# Minibinder substitutions against a Bifidobacterium nucleoside 2-deoxyribosyltransferase

The target was nucleoside 2-deoxyribosyltransferase from Bifidobacterium.

Target sequence: METLIDENVEFTSSEPIYDFYVAGPFFTNTEVESMERLEKVLQDRHKKLFMPRFAGGQDSIAEDGGKAVFAKDVQAIRNSKAIIANLVDDDPGTLFEIGYAYALGKPVYLYNEGMEPGAKMNLMLVRSAKVILTGPADLEALLDSGEFEAVDVTIY

Starting binder: QRRSGSSRSRREAEIAFERSLIIAKYQKLIQAPFKELERTGDADAYSDASYELTSQMWAELDALQ

Computed backbone of the complex, before any changes:
């Protein structure tokens, strides 16, 4: 009896519909503004995005303890070619999503706005990352030319 | 009582509040295109719709001066 020719191909190649899952917090105005700057760069370049801020489900905690939002978000990570994660405020939900995406084999783009050379970054984040961006200009350069000046971090 | 040194801070708070209203409006408006994406799987259509709505949002945010 022959199983499907390549059942793993169906899991890995036919499902991603987003270029990026755009991770990051949006509890405060400062966080929302930071997310907007990130999202604008991607949207101006017509990337296909899953943006949790716009996916609804804000009442999920009251309705089902957050189960529907959690399921939607992890499915969206699975359906994305990569994750880009805004590290503003070190949001634990964002850190979870980075870890989940990494475990799925998704490239991890870290976005840490305003980061200066020599800034400290946890080794788990550094080693999970394909690229570490310091703001919109770095992301623009990456998307437009494939190059940007990497910033040194101090690993801890 | 006369307002003094805090009038700029109060205006900044009023602008921040108006920004939050505009943002909430567009978070609500984009839900319909997102629901359509969930139904069809058409990420290109969603990308176009979300781009148009967020462009409108940015225009409204920029008009707050």
């Amino acid at each position: 009896m022959e199983t499907l020719i390549d059942e793993n191909v169906e899991f890995t190649s036919s499902e991603p519909i987003y270029d990026f899952y755009v991770a990051g917090p949006f509890f405060t105005n400062t966080e929302v503004e930071s997310m907007e700057r990130l999202e604008k760069v991607l949207q101006d370049r017509h990337k296909k995005l899953f943006m949790p801020r716009f996916a609804g489900g804000q009442d999920s905690i009251a309705e089902d303890g957050g189960k529907a939002v959690f399921a939607k978000d992890v499915q969206a990570i699975r359906n994305s070619k990569a994750i880009i994660a805004n590290l503003v405020d070190d949001d634990p939900g964002t850190l979870f999503e980075i870890g989940y995406a990494y475990a799925l084999g998704k490239p991890v783009y870290l976005y840490n706005e305003g980061m200066e050379p020599g800034a400290k970054m946890n080794l788990m984040l550094v080693r999970s990352a394909k690229v570490i961006l310091t703001g919109p200009a770095d992301l623009e350069a990456l998307l437009d030319s494939g190059e940007f000046e990497a910033v040194d971090v101090t690993i801890y | 009582q006369r307002r003094s040194g805090s009038s700029r801070s109060r205006r900044e708070a009023e602008i921040a509040f108006e920004r939050s209203l505009i943002i909430a409006k567009y978070q609500k408006l984009i839900q319909a295109p997102f629901k359509e994406l969930e139904r069809t799987g058409d990420a290109d259509a969603y990308s176009d719709a979300s781009y148009e709505l967020t462009s409108q949002m940015w225009a409204e945010l920029d008009a707050l001066q």

All structures and binding effects here were computed predictions, with nothing measured experimentally.

## Beside target I17, E36 and M51

The first design made the substitution A43G in the binder's second helix, where alanine rested against target I17 and K48. Our model estimated that A43G left binding about the same. Glycine only grazed I17, while binder Y46 picked up target Y18, perhaps offsetting the lost methyl group. The starting binder remained the baseline.

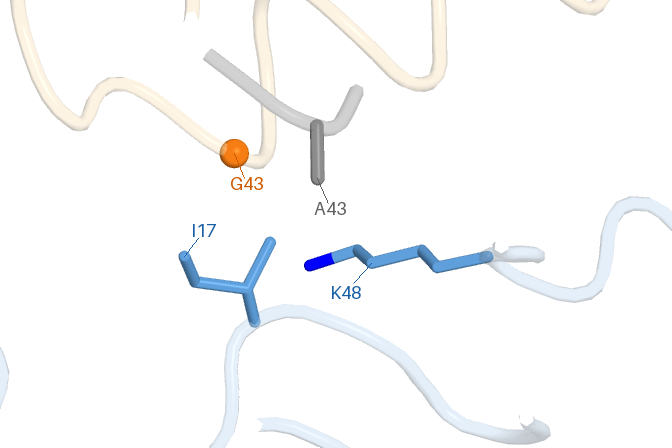
A43G beside target I17 and K48, with the old side chain in gray, the new one in orange and target residues in blue. These views use one predicted model apiece and draw its polar contacts as dashes; only those that persist from model to model count as bonds in the text.

Next came I23R in the first helix, where isoleucine only brushed target V32, E36 and R53. I23R was worth a look, because it greatly improved predicted binding. Arginine lay against V32 and E36 and formed a salt bridge with E36, which binder R19 gave up. A long cationic side chain probably suited a site with both a hydrophobic surface and an acid. This design became the baseline.

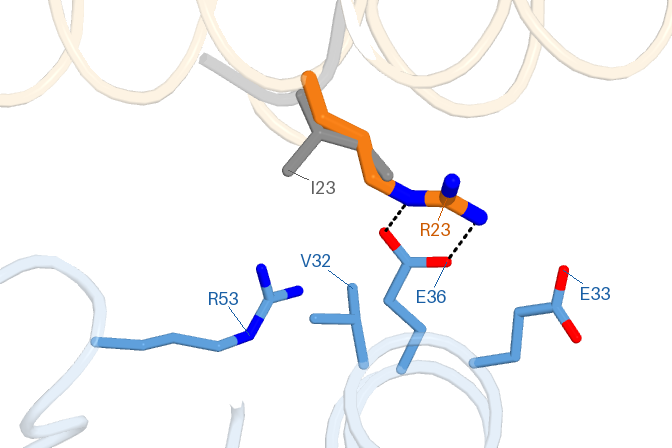
I23R with target V32, E33, E36 and R53.

S50V replaced a second-helix serine that lightly touched target Q43 and M51. The S50V variant lost predicted affinity. Valine made only slight contact with M51, and binder E38 lost its salt bridge to target K72. A β-branched side chain, awkward in a helix, may have disturbed the fit. Serine stayed.

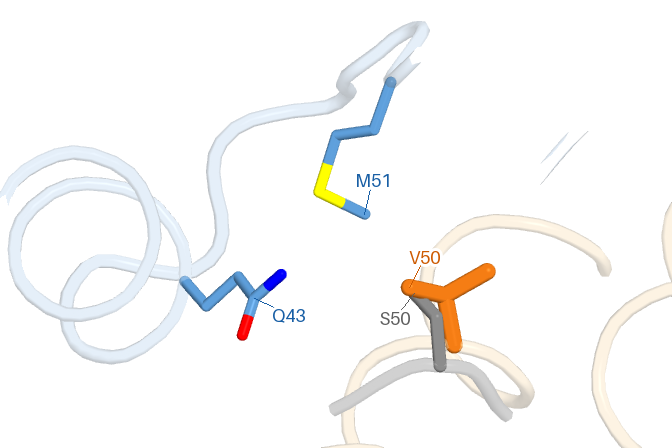
S50V with target Q43 and M51.

A43I returned to the alanine that, in this baseline, lay against target I17, Y18 and K48. Our model estimated that A43I boosted binding. Isoleucine met the same residues, probably covering their nonpolar surfaces more fully. Binder S47 lost its contacts with target K47 and K48, while binder Q31 gained a hydrogen bond to target Q58. A43I joined I23R in the baseline.

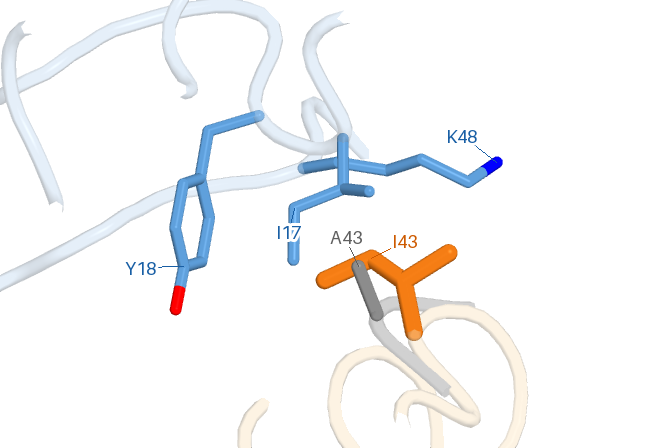
A43I with target I17, Y18 and K48.

## Around target K40, F50, N29 and Y18

W58R changed a second-helix tryptophan that leaned on target E36 and K40. This substitution improved predicted binding. Arginine kept the K40 contact and hydrogen-bonded to target Q43, and binder Y51 gained a hydrogen bond to target D44. A slimmer side chain with a polar tip may have suited this polar helix face better than the broad indole. W58R was added to the baseline.

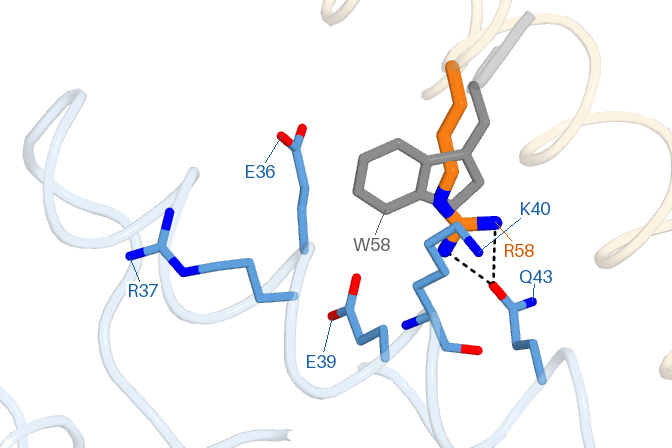
W58R with target E36, R37, E39, K40 and Q43.

F34Q altered the first helix, where phenylalanine sat against target F50, A55 and K72. The F34Q variant had lower computed affinity. Glutamine only skimmed target Y18, F54 and A55, suggesting that a polar amide could not replace the ring in this largely hydrophobic spot. Phenylalanine was retained.

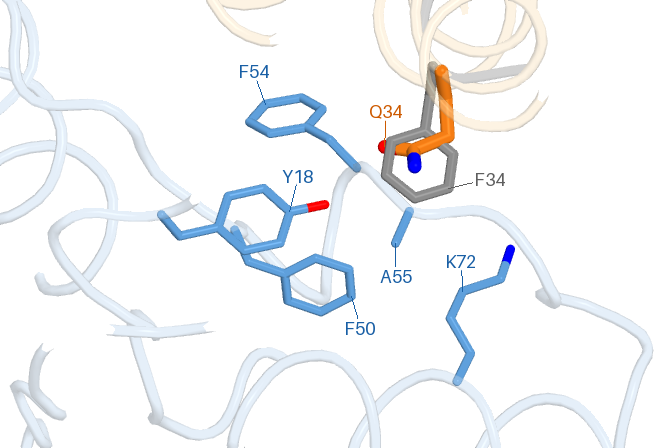
F34Q with target Y18, F50, F54, A55 and K72.

A16L enlarged a first-helix alanine that just reached target N29. Our model estimated that A16L did not appreciably change binding. Leucine settled against N29, binder R23 hydrogen-bonded to that same residue, and binder R19 formed a salt bridge with target E33. These contacts were perhaps too exposed to matter, and the baseline stood.

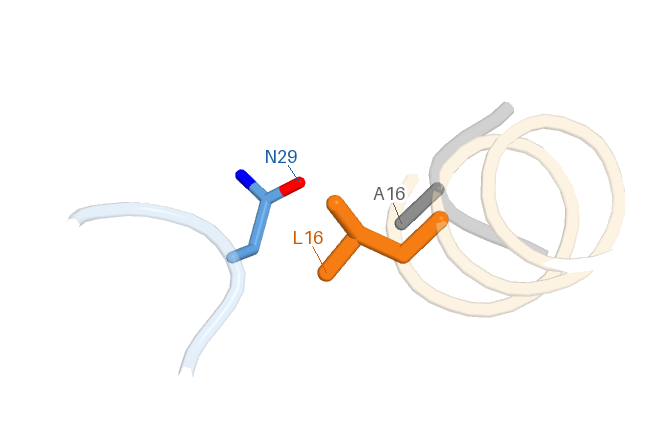
A16L with target N29.

I43D put an acid in place of the binder isoleucine nestled against target I17, Y18 and K48. The substitution severely impaired predicted binding. The binder shifted, and aspartate hydrogen-bonded to target N79 instead. Binder F34 came away from target F50 and A55, and binder L37 from Y18. The nonpolar patch probably tolerated a charge poorly, even with K48 nearby. Isoleucine stayed.

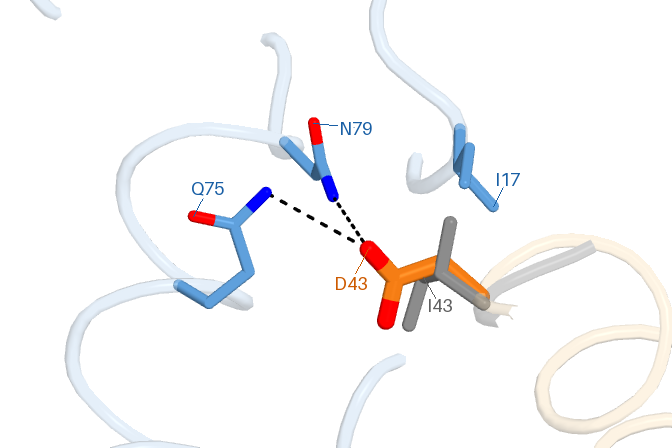
I43D with target I17, Q75 and N79, the old binder overlaid on the new pose.

## Along the target's N29 to M51 stretch

S50A revisited the binder serine at the fringe of target Q43 and M51. The S50A variant kept its predicted affinity. Alanine made the same faint contacts, although binder I43 lost touch with target I17. Alongside the valine result, this suggested that small size mattered more than the hydroxyl. The baseline was unchanged.

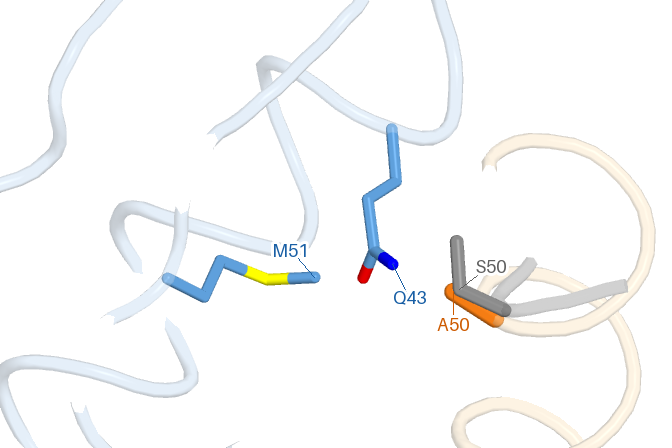
S50A with target Q43 and M51.

A16S added a hydroxyl to the binder alanine near target N29. Our model estimated that A16S made little difference to binding. Serine did hydrogen-bond to N29, but an exposed hydrogen bond often just replaces one with water. It was not carried forward.

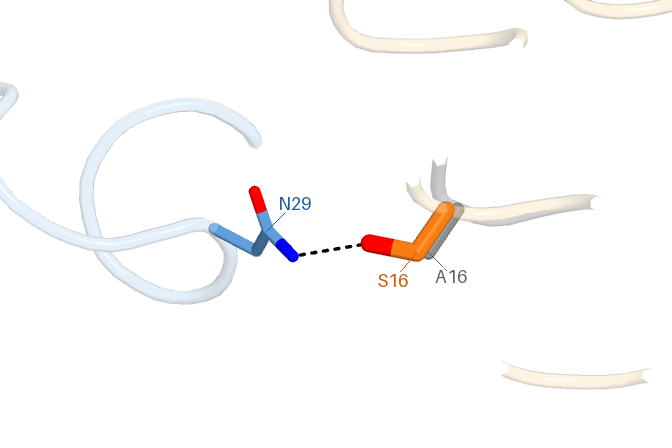
A16S with target N29.

A16M placed a long, flexible side chain where that alanine grazed target N29. It did not noticeably move predicted binding. Methionine hardly reached N29 either, and binder R58 lost its hydrogen bond to target Q43. With leucine, serine and methionine all neutral, this position looked peripheral, and alanine stayed.

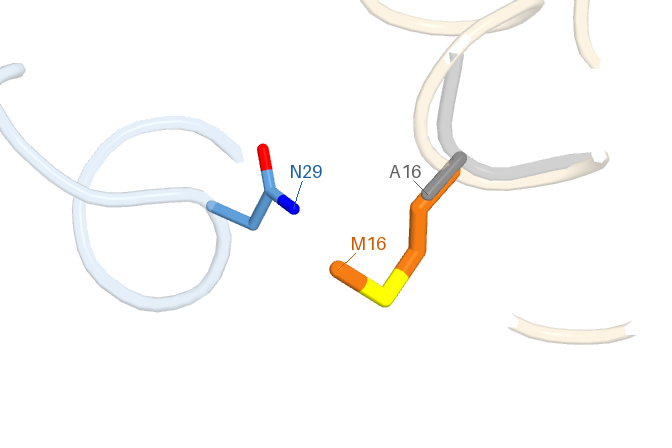
A16M with target N29.

L61V shortened a leucine late in the second helix that brushed target E36. The L61V variant held on to its computed affinity. Valine had no lasting contact with the target, and binder M57 gained target F54 while binder Y51 lost target H46. The leucine had probably contributed little, but it remained in the baseline.

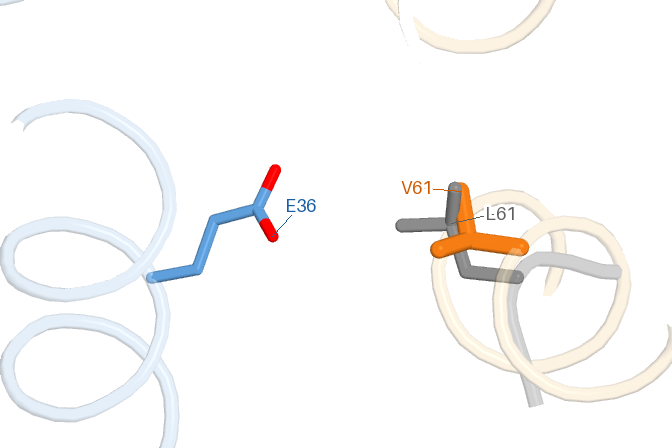
L61V with target E36.

R58Y swapped out the binder arginine that lay along target K40 and hydrogen-bonded to target Q43. Our model estimated that R58Y left binding roughly level. Tyrosine rested on target E36 and K40, without the Q43 bond, and binder Y51 lost its hold on target D44. Neither those hydrogen bonds nor the positive charge therefore seemed essential. Tyrosine is also narrower than tryptophan and polar at its tip, though the contacts did not settle why tryptophan did worse. Arginine was kept.

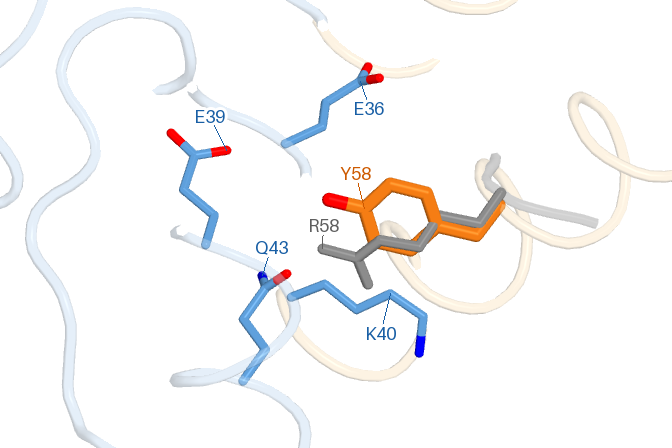
R58Y with target E36, E39, K40 and Q43.

## The target's E36, F54 and K48 surfaces

R23K changed the binder arginine that lay across target V32 and E36, forming a salt bridge with E36 despite the like charge of target R53 nearby. R23K impaired predicted binding. Lysine kept the salt bridge and the V32 contact but no longer packed against E36. Charge alone was apparently not enough, and arginine's broad guanidinium group probably added useful surface. Arginine stayed.

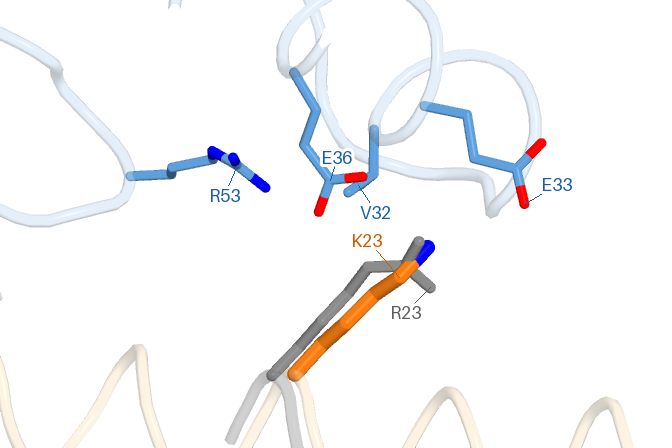
R23K with target V32, E33, E36 and R53.

Y46P replaced a second-helix tyrosine in light contact with target L49, M51 and F54. The Y46P variant suffered a large loss of predicted affinity. The model could not place this binder reliably, so there were no new contacts to interpret. Proline lacks a backbone amide hydrogen and probably disrupted the helix, which says little about the tyrosine ring itself. The baseline stood.

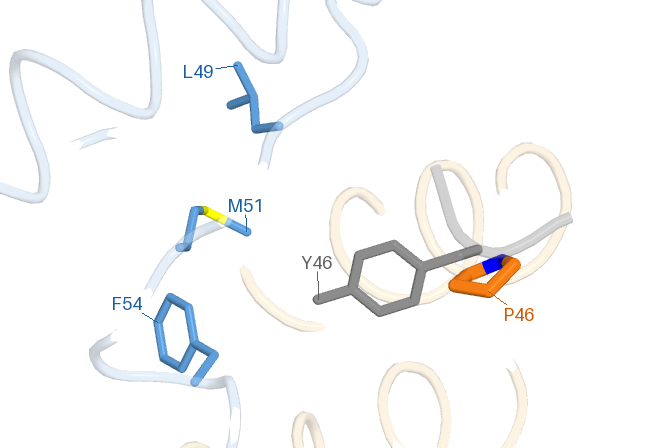
Y46P with target L49, M51 and F54.

I30R introduced a charge in the first helix, where isoleucine pressed against target F54. Our model estimated that I30R sharply diminished binding. Arginine still touched F54, but binder I43 lost target I17, and binder Y51 lost its hydrogen bond to target D44. Those changes alone hardly explained so large a drop, and partly burying a charge may have been the main cost. Isoleucine was retained.

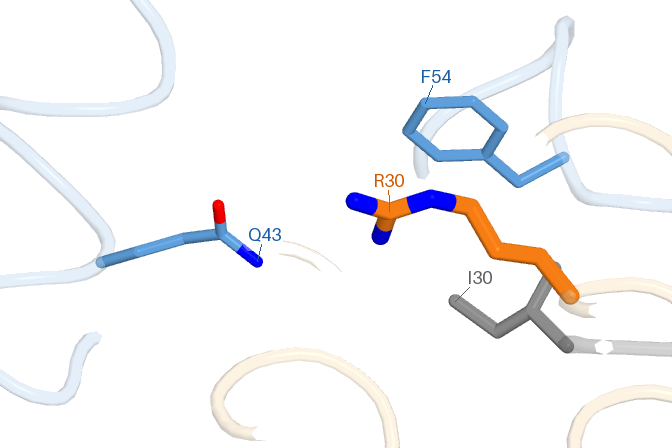
I30R with target Q43 and F54.

D44E lengthened the binder's second-helix aspartate, which formed a salt bridge with target K48. The substitution left predicted binding about where it was. Glutamate kept the bridge, presumably because the flexible lysine could reach either acid, and binder Q31 gained contact with target G56. It was not adopted.

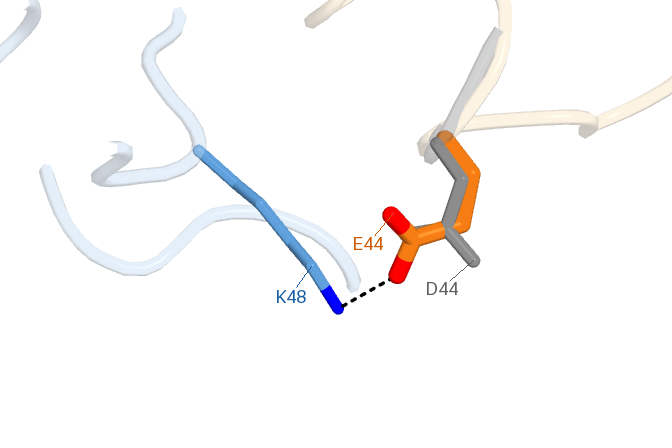
D44E with target K48.

## The whole interface

The best design was I23R+A43I+W58R, with a confidently modelled interface and far better predicted binding than the starting binder.

Final binder: QRRSGSSRSRREAEIAFERSLIRAKYQKLIQAPFKELERTGDIDAYSDASYELTSQMRAELDALQ

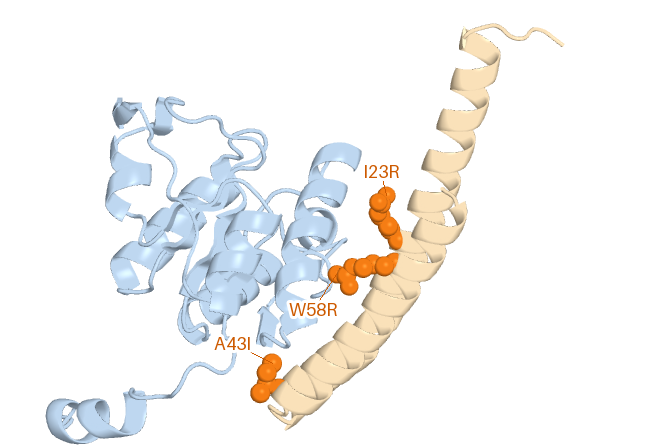
The whole final complex, with the target in pale blue, the binder in pale orange and the side chains that differ from the start as orange spheres.

The predictions favored hydrophobic side chains at binder positions 30, 34 and 43: isoleucine on target F54, phenylalanine against target F50, A55 and K72, and isoleucine on target I17, Y18 and K48. At binder position 23 they favored arginine, over both isoleucine and lysine, to cover target V32 and pair with target E36.

Arginine and tyrosine served equally at binder position 58, beside target K40, as did aspartate and glutamate at position 44, opposite target K48. Position 50 did best with a small residue, while positions 16 and 61 were indifferent to the substitutions tried. Binder Q27, Q31, L37, E38, Y51 and T54 also made contacts but were never varied.

The models argued against charge at binder positions 30 and 43, glutamine at 34, valine at 50 and proline at 46. Extra contacts around target N29 brought no predicted gain.